# Nanobody design review: a putative pre-16S rRNA nuclease

The target is a putative pre-16S rRNA nuclease from Candidatus Azambacteria, possibly one domain of it.

Target sequence: MKYLGIDYGEKRIGIAVSDDNGMIAFPHATIENISSTLAEIKKICDAEKPVQIVIGMPMLIGEVSPFMRTIRMFGDALARFVQIPVVYENEIFTTKMATRDGAKKNTLDQSSAALILQSWIDRNRKKE

Starting nanobody, numbered sequentially along the chain: EVQLVESGGGLVQAGGSLRLSCVASGITNGLINMAWYRQPPGNERDWVATIIHDVTDYADSVKGRFTVSRDNAKNTLYLQMNSLEPEDTATYYCWDENREIWGQGTLVTVSS

Structure prediction before any mutation:
């Protein structure tokens, strides 16, 4: 079973795909966040046939931010458009590369999507 | 240069309806993440409604009375406002979230 990971941003969206066994996440693509975005993601879903989409969710303790609303609304639109269920991975659970200004700027959006997806895979595998 | 221009505001009696328009110029990729905000006299700007692709969400105070929609062929965002109440009196602003730009606003006054 394959999974798709998404790092949502206002300008760009990072995409990751798992292996056929849903064990290891790989960076796949970075696309622009524009009117054709859902169609572009659908092309990836048609090719890779994931059974679950995982979207990173930046969490603020005790409050729902406008950006969290945006991500949830994007996820709802995407789930209906591609007919694949969406879940959210709290970005507190993700392991990211060590951050210095240069190191953080060198991380590709698709690499961030892979970290998000891998975090979700690891957490769900531990339930077994 | 990208600009947002609202229209359709005016004076209306309570229980009435208005339709606001927000026309975007200088846009080639259509409207994506769009919202309506309003600023009542002497108060802060409050969120009203958001549309992202084909998904909509509303502030509790306007649910069931207001409907946000858009026509990408015309690069136009709409707000249909029904069952207007005096507390809906405000300047209404269009917001393009992706480009982070505001319109100039259109005044809606609801009299009792």
């Amino acid at each position: 079973m394959k999974y798709l990971g998404i790092d949502y941003g206002e300008k760009r969206i990072g995409i990751a795909v798992s292996d056929d066994n849903g064990m290891i996440a790989f960076p796949h693509a970075t696309i622009e966040n524009i009117s054709s975005t859902l169609a572009e993601i659908k092309k990836i879903c048609d090719a890779e046939k994931p059974v679950q989409i995982v979207i990173g969710m930046p969490m603020l303790i005790g409050e729902v931010s406008p950006f969290m609303r945006t991500i949830r609304m994007f996820g709802d639109a995407l789930a209906r458009f591609v007919q694949i269920p969406v879940v959210y991975e709290n970005e507190i659970f993700t392991t990211k590369m060590a951050t210095r200004d240069g190191a953080k700027k060198n991380t590709l959006d698709q690499s961030s999507a892979a970290l998000i997806l891998q975090s979700w895979i690891d957490r769900n595998r531990k339930k077994e | 240069e990208v600009q947002l221009v609202e229209s359709g505001g005016g004076l209306v009696q309570a229980g009435g309806s208005l339709r606001l328009s927000c026309v975007a110029s200088g846009i080639t990729n259509g409207l994506i993440n769009m919202a309506w905000y309003r600023q009542p006299p002497g108060n802060e700007r409050d969120w009203v409604a958001t549309i992202i692709h084909d998904v909509t969400d509303y502030a509790d105070s306007v649910k069931g009375r207001f409907t946000v929609s858009r026509d990408n062929a015309k690069n136009t965002l709409y707000l249909q406002m029904n069952s207007l109440e005096p507390e809906d009196t405000a300047t209404y602003y269009c917001w393009d979230e992706n480009r982070e730009i505001w319109g100039q606003g259109t005044l809606v006054t609801v009299s009792s």

All structures and binding outcomes here were computed, and none was measured.

## CDR2 and the helix around target M73

The first mutant carried D57N, at a binder CDR2 aspartate that lay against target M73. It ranked far lower than the starting design, which remained the parent, the design on which further swaps were built. No reliable binding mode was predicted. Since the swap keeps the shape and removes the charge, the carboxylate may have mattered.

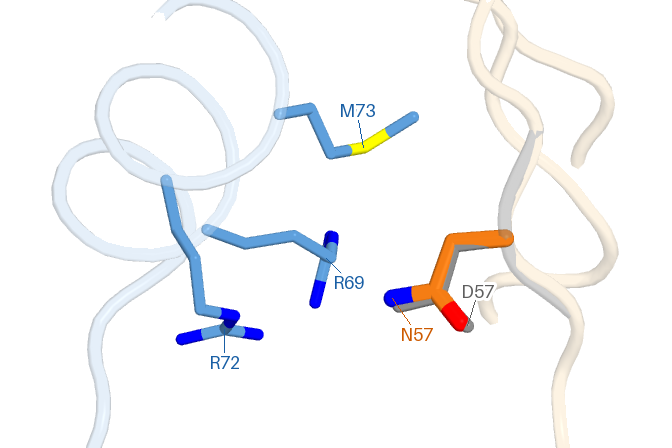
D57N overlaid on the parent's pose near target R69, R72 and M73, with the old side chain gray, the new one orange and target residues blue, as in all close-ups. Dashes in these pictures mark polar contacts in a single prediction; only those that persist from model to model count as bonds in the text.

Binder I52, which touched target T70 and M73, was changed next with I52Y. This mutant also ranked far lower. The tyrosine reached target M73, F74 and A77 but left T70, and binder N33 moved its hydrogen bond from target Y8 to T70. The ring was probably too large to fit without displacing its neighbors.

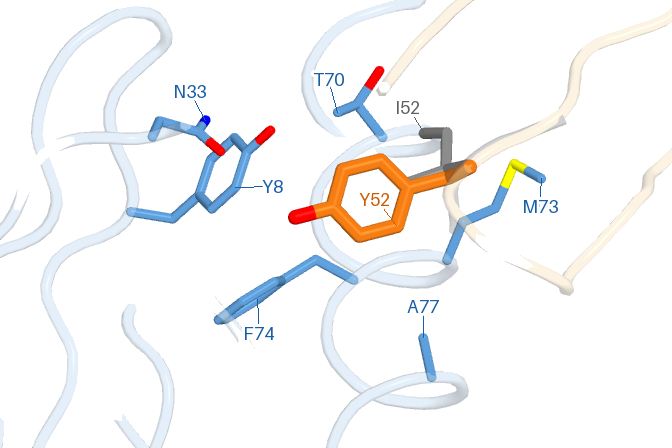
I52Y with target Y8, T70, M73, F74 and A77.

## CDR1 beside target I34 and S35

I32V removed one carbon from a binder side chain that rested on target I34 and S35. The mutant ranked higher and became the parent. Valine kept the I34 contact and gave up S35, so a smaller hydrophobic group may have sat more comfortably against this loop.

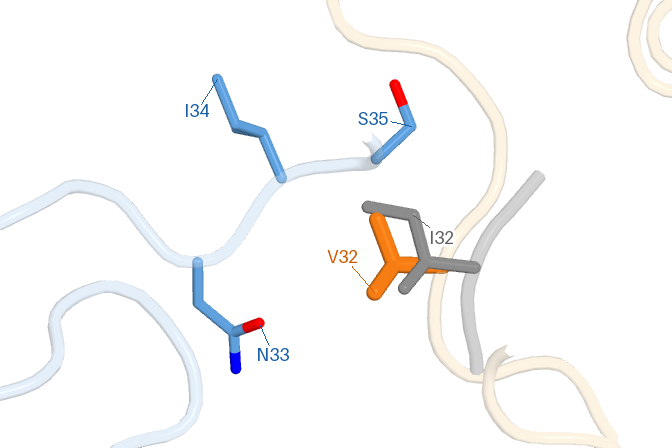
I32V with target N33, I34 and S35.

Binder N29 touched target I34 and hydrogen-bonded through its backbone to S35. With N29G, the design ranked about level with the parent, and the swap was not kept. Glycine lost the I34 contact but retained the S35 bonds, suggesting that the main chain did the useful work.

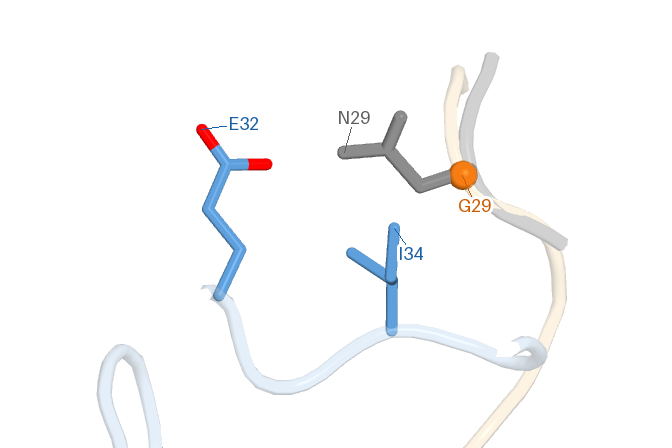
N29G with target E32 and I34.

## Around target M73 and along the CDR1 edge

T50I replaced a binder threonine that met target M73, and the result ranked lower. Isoleucine still touched M73, and binder I52 and H53 gained contact with target F74, but the salt bridge from binder D54 to target R80 disappeared. The added bulk may have shifted CDR2 along the helix.

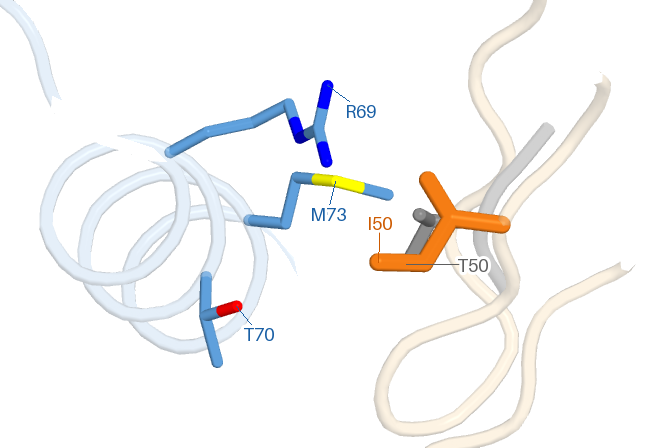
T50I with target R69, T70 and M73.

V55P altered a binder valine nestled among target M73, D76 and A77. It ranked far below the parent, and its placement on the target was uncertain. Proline restricts the backbone and lacks an amide hydrogen, so it may have distorted CDR2.

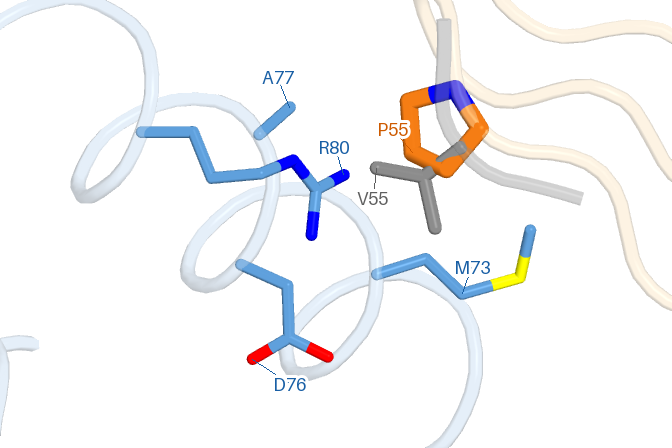
V55P with target M73, D76, A77 and R80.

Back in CDR1, N29L put leucine in place of the binder asparagine that adjoined target I34 and bonded to S35. The mutant ranked far lower. Leucine held no lasting contact with the target, and the loss of the backbone bonds to S35 was a likely cause.

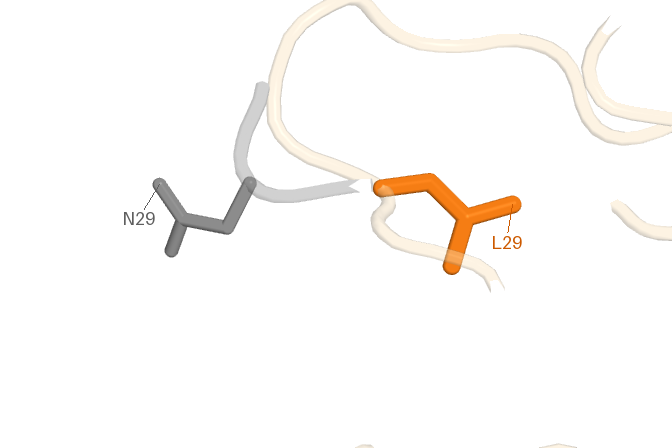
N29L with the old binder overlaid on the new pose and no target residue near enough to draw.

D57S shortened and neutralized the binder aspartate next to target M73. This too ranked far lower. Serine still touched M73, so the contacts did not explain the drop, although it again pointed to a role for the charge.

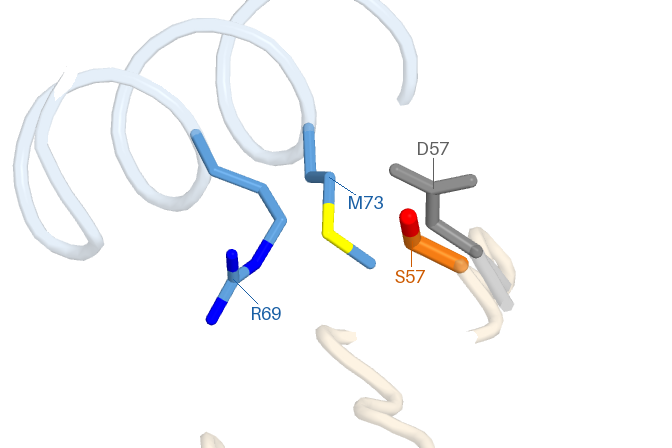
D57S with target R69 and M73.

N29Y brought an aromatic ring to the binder position that met target I34 and S35. It ranked lower than the parent. Tyrosine kept the I34 contact and one hydrogen bond to S35, but lost the bond between the two backbones. The position 29 mutants thus seemed to follow how well the S35 bonding survived: fully with glycine, partly with tyrosine and not at all with leucine.

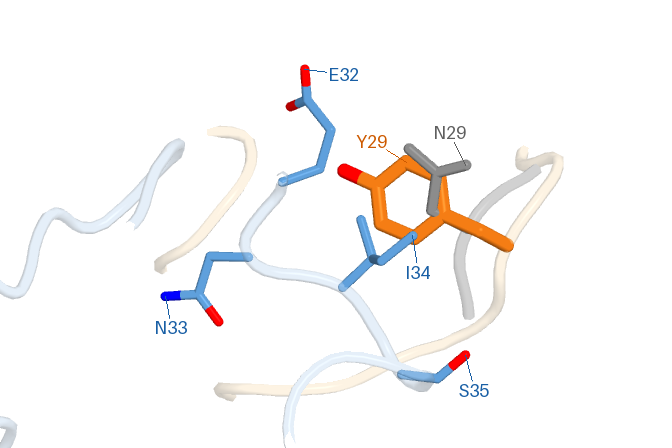
N29Y with target E32, N33, I34 and S35.

V55N placed a polar amide where the binder's valine contacted target M73, D76 and A77. The design ranked far lower. Asparagine touched M73 and hydrogen-bonded to its backbone, but lost D76 and A77. The new bond apparently could not replace the valine's close nonpolar fit.

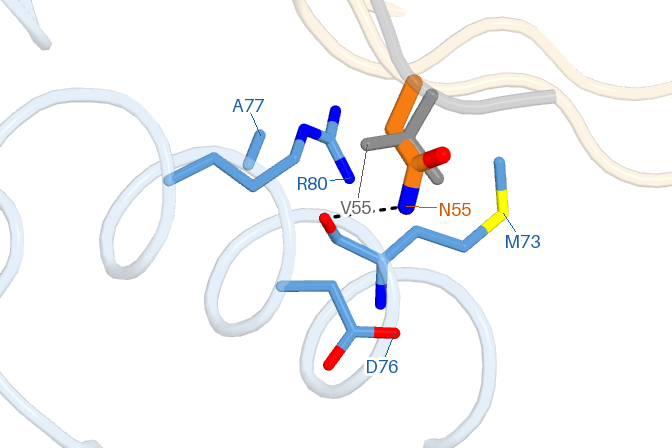
V55N with target M73, D76, A77 and R80.

I52V trimmed the binder isoleucine lying against target T70 and M73. The mutant ranked higher and took over as parent, now carrying I32V+I52V. Valine preserved both contacts and added target F74. Taken with the tyrosine result, this suggested a tight space where a smaller side chain let the loop settle closer.

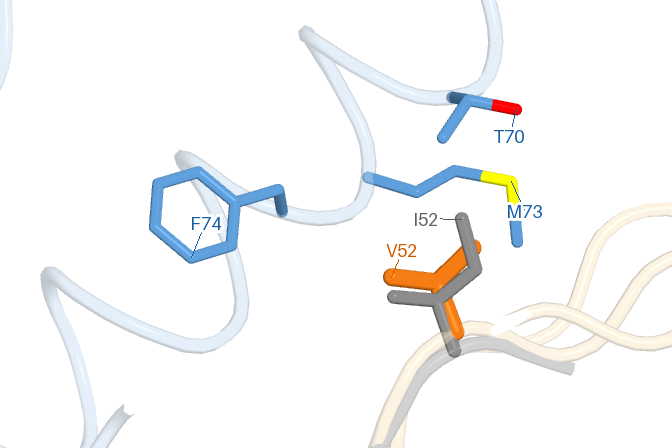
I52V with target T70, M73 and F74.

N29G was tried again on this parent, where binder N29 still touched target I34 and bonded to S35. Once more the ranking was essentially unchanged, and asparagine stayed. Glycine again retained the backbone bonds to S35, supporting the view that the side chain was dispensable.

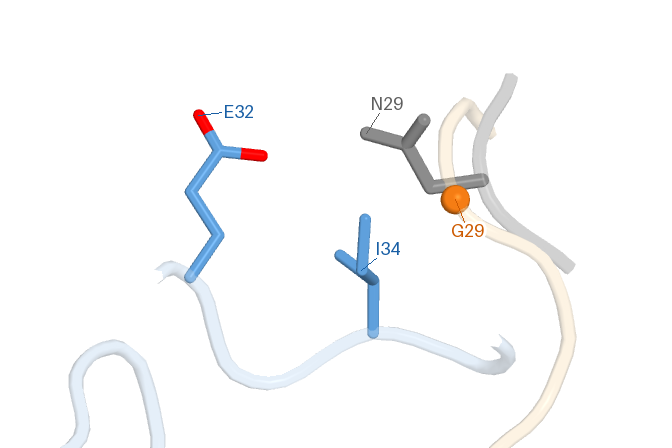
N29G on the updated parent, with target E32 and I34.

## CDR3 and the loop at target E10

Binder N98 hydrogen-bonded to the backbone of target E10 before the swap N98W. The mutant ranked far lower. Tryptophan kept a bond to that backbone, added one to the backbone of target N33 and leaned on K11. These extra contacts did not explain the result, though a large ring may be costly to accommodate among polar loops.

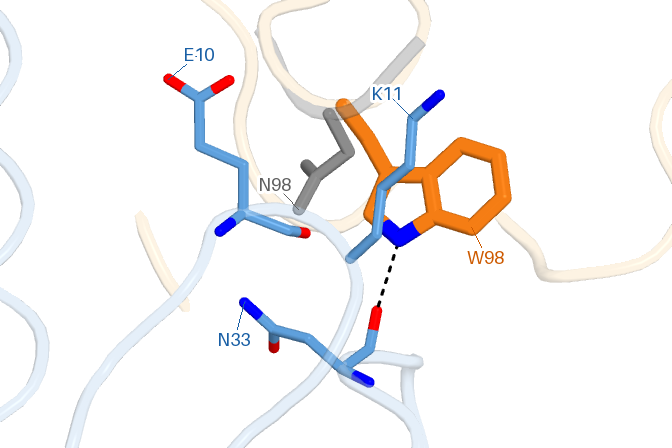
N98W with target E10, K11 and N33.

## CDR2 across the target helices

H53F exchanged the ring of a binder histidine that touched target L38 and A77. It ranked on a par with the parent and was not carried forward. Phenylalanine kept both contacts and extended to target S35, T37 and F74. The site evidently had room for either ring, but wider coverage brought no predicted gain.

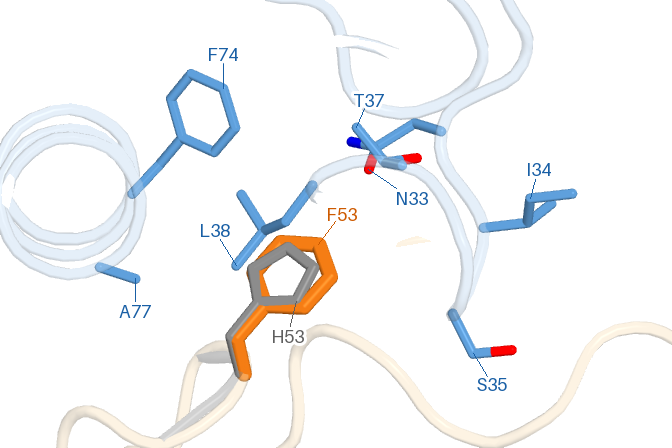
H53F with target S35, T37, L38, F74 and A77.

D57F offered target M73 a hydrophobic ring in place of the binder's aspartate. The design ranked far lower, with no dependable bound arrangement. Amide, hydroxyl and aromatic replacements had now all cost heavily, and all removed the negative charge. Attraction to nearby target R69 and R72 could account for this, although no salt bridge to either was seen.

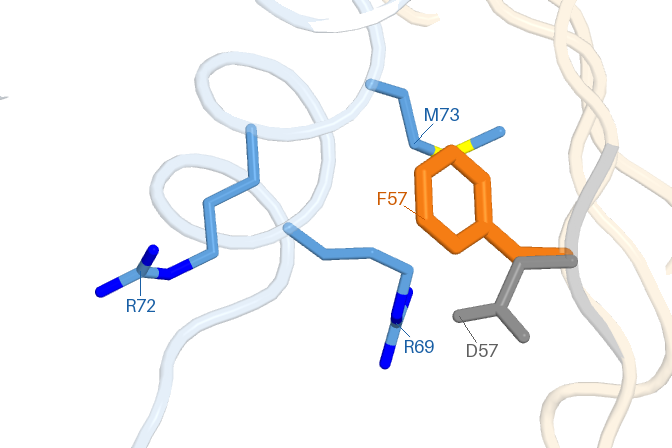
D57F overlaid on the parent's pose near target R69, R72 and M73.

V55T changed one methyl to a hydroxyl on the binder valine facing target M73, D76 and A77. The mutant ranked far lower. Threonine touched M73 and hydrogen-bonded to its backbone and to target R80, yet lost D76 and A77, as asparagine had. Because threonine and valine are nearly the same shape, polarity was the likely problem.

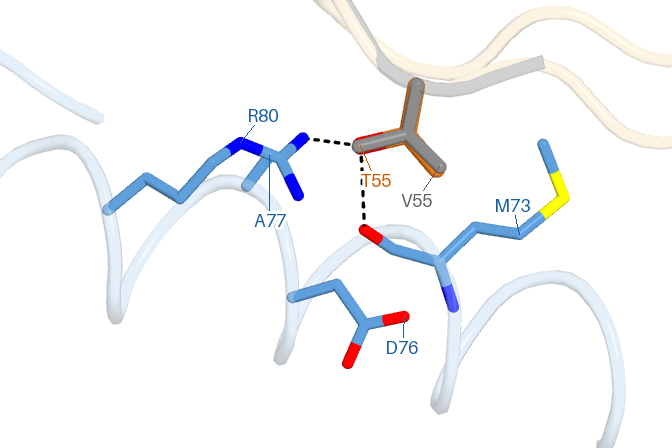
V55T with target M73, D76, A77 and R80.

With T50W, the binder threonine beside target M73 became much larger, and the design ranked far lower. Tryptophan spread over target P66, R69, T70 and M73, while binder H53 picked up target N33, T37 and F74. As with isoleucine, bulk here probably pushed CDR2 into a less favorable position.

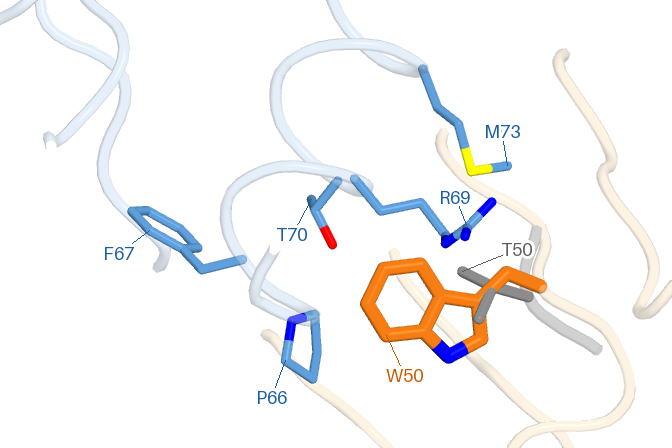
T50W with target P66, F67, R69, T70 and M73.

## CDR1 facing target Y8

N33A removed the binder amide that hydrogen-bonded to target Y8. This mutant ranked higher and became the parent. Alanine only grazed target T70, while binder N98 gained a backbone hydrogen bond to target K11. The Y8 bond may not have repaid the cost of burying a polar group, or the smaller residue may have let CDR3 approach more closely.

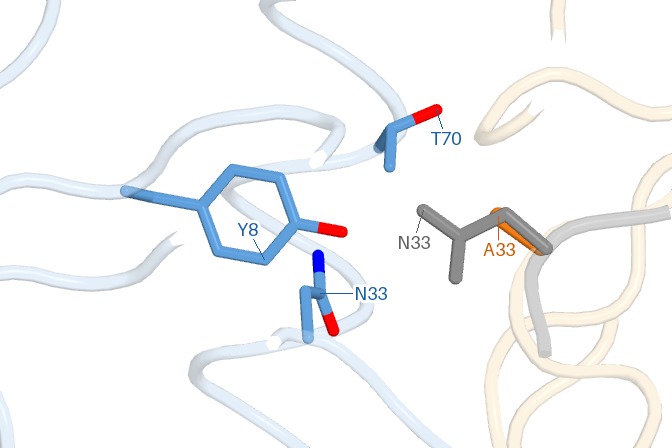
Binder N33A with target Y8, N33 and T70.

## The resulting design

The best design carried I32V+N33A+I52V. It ranked far higher than the starting nanobody, and its interface was predicted with confidence.

Final sequence: EVQLVESGGGLVQAGGSLRLSCVASGITNGLVAMAWYRQPPGNERDWVATIVHDVTDYADSVKGRFTVSRDNAKNTLYLQMNSLEPEDTATYYCWDENREIWGQGTLVTVSS

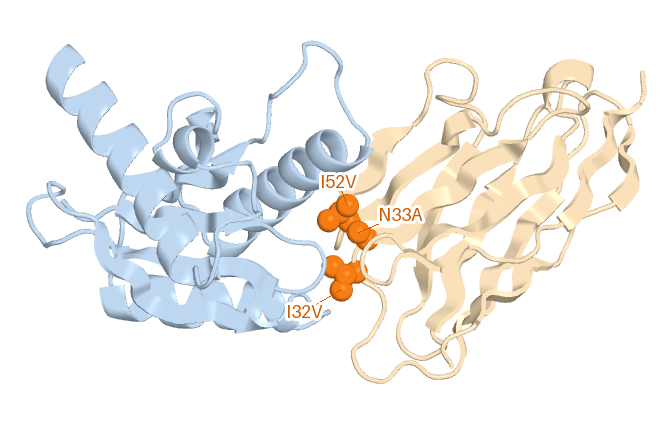
The whole final complex, with the target pale blue, the binder pale orange and side chains that differ from the start shown as orange spheres.

## What this target wants from a binder

The predictions favored a compact CDR2 around target M73, which was contacted by binder T50, V52, V55 and D57. They favored small side chains at 50 and 52, nonpolar valine at 55 and aspartate at 57. Binder position 53 accepted histidine or phenylalanine against target L38 and A77. Binder D54 paired with target R80 and binder W47 lay against R69, though neither was varied.

In CDR1, the predictions favored valine at 32, alanine at 33, and asparagine or glycine at 29 to preserve the backbone bonds to target S35. In CDR3, asparagine at 98 suited the target's E10 and K11 loop. Binder E97 bonded to target T70, but both it and binder E100 remained close to the like charge of target E10, and neither was tested.

The swaps to avoid, by these predictions, were added bulk at binder 29, 50, 52 or 98, a polar residue or proline at 55, and loss of the charge at 57. Every swap that was kept made a side chain smaller, and extra contacts alone were a poor guide to predicted binding.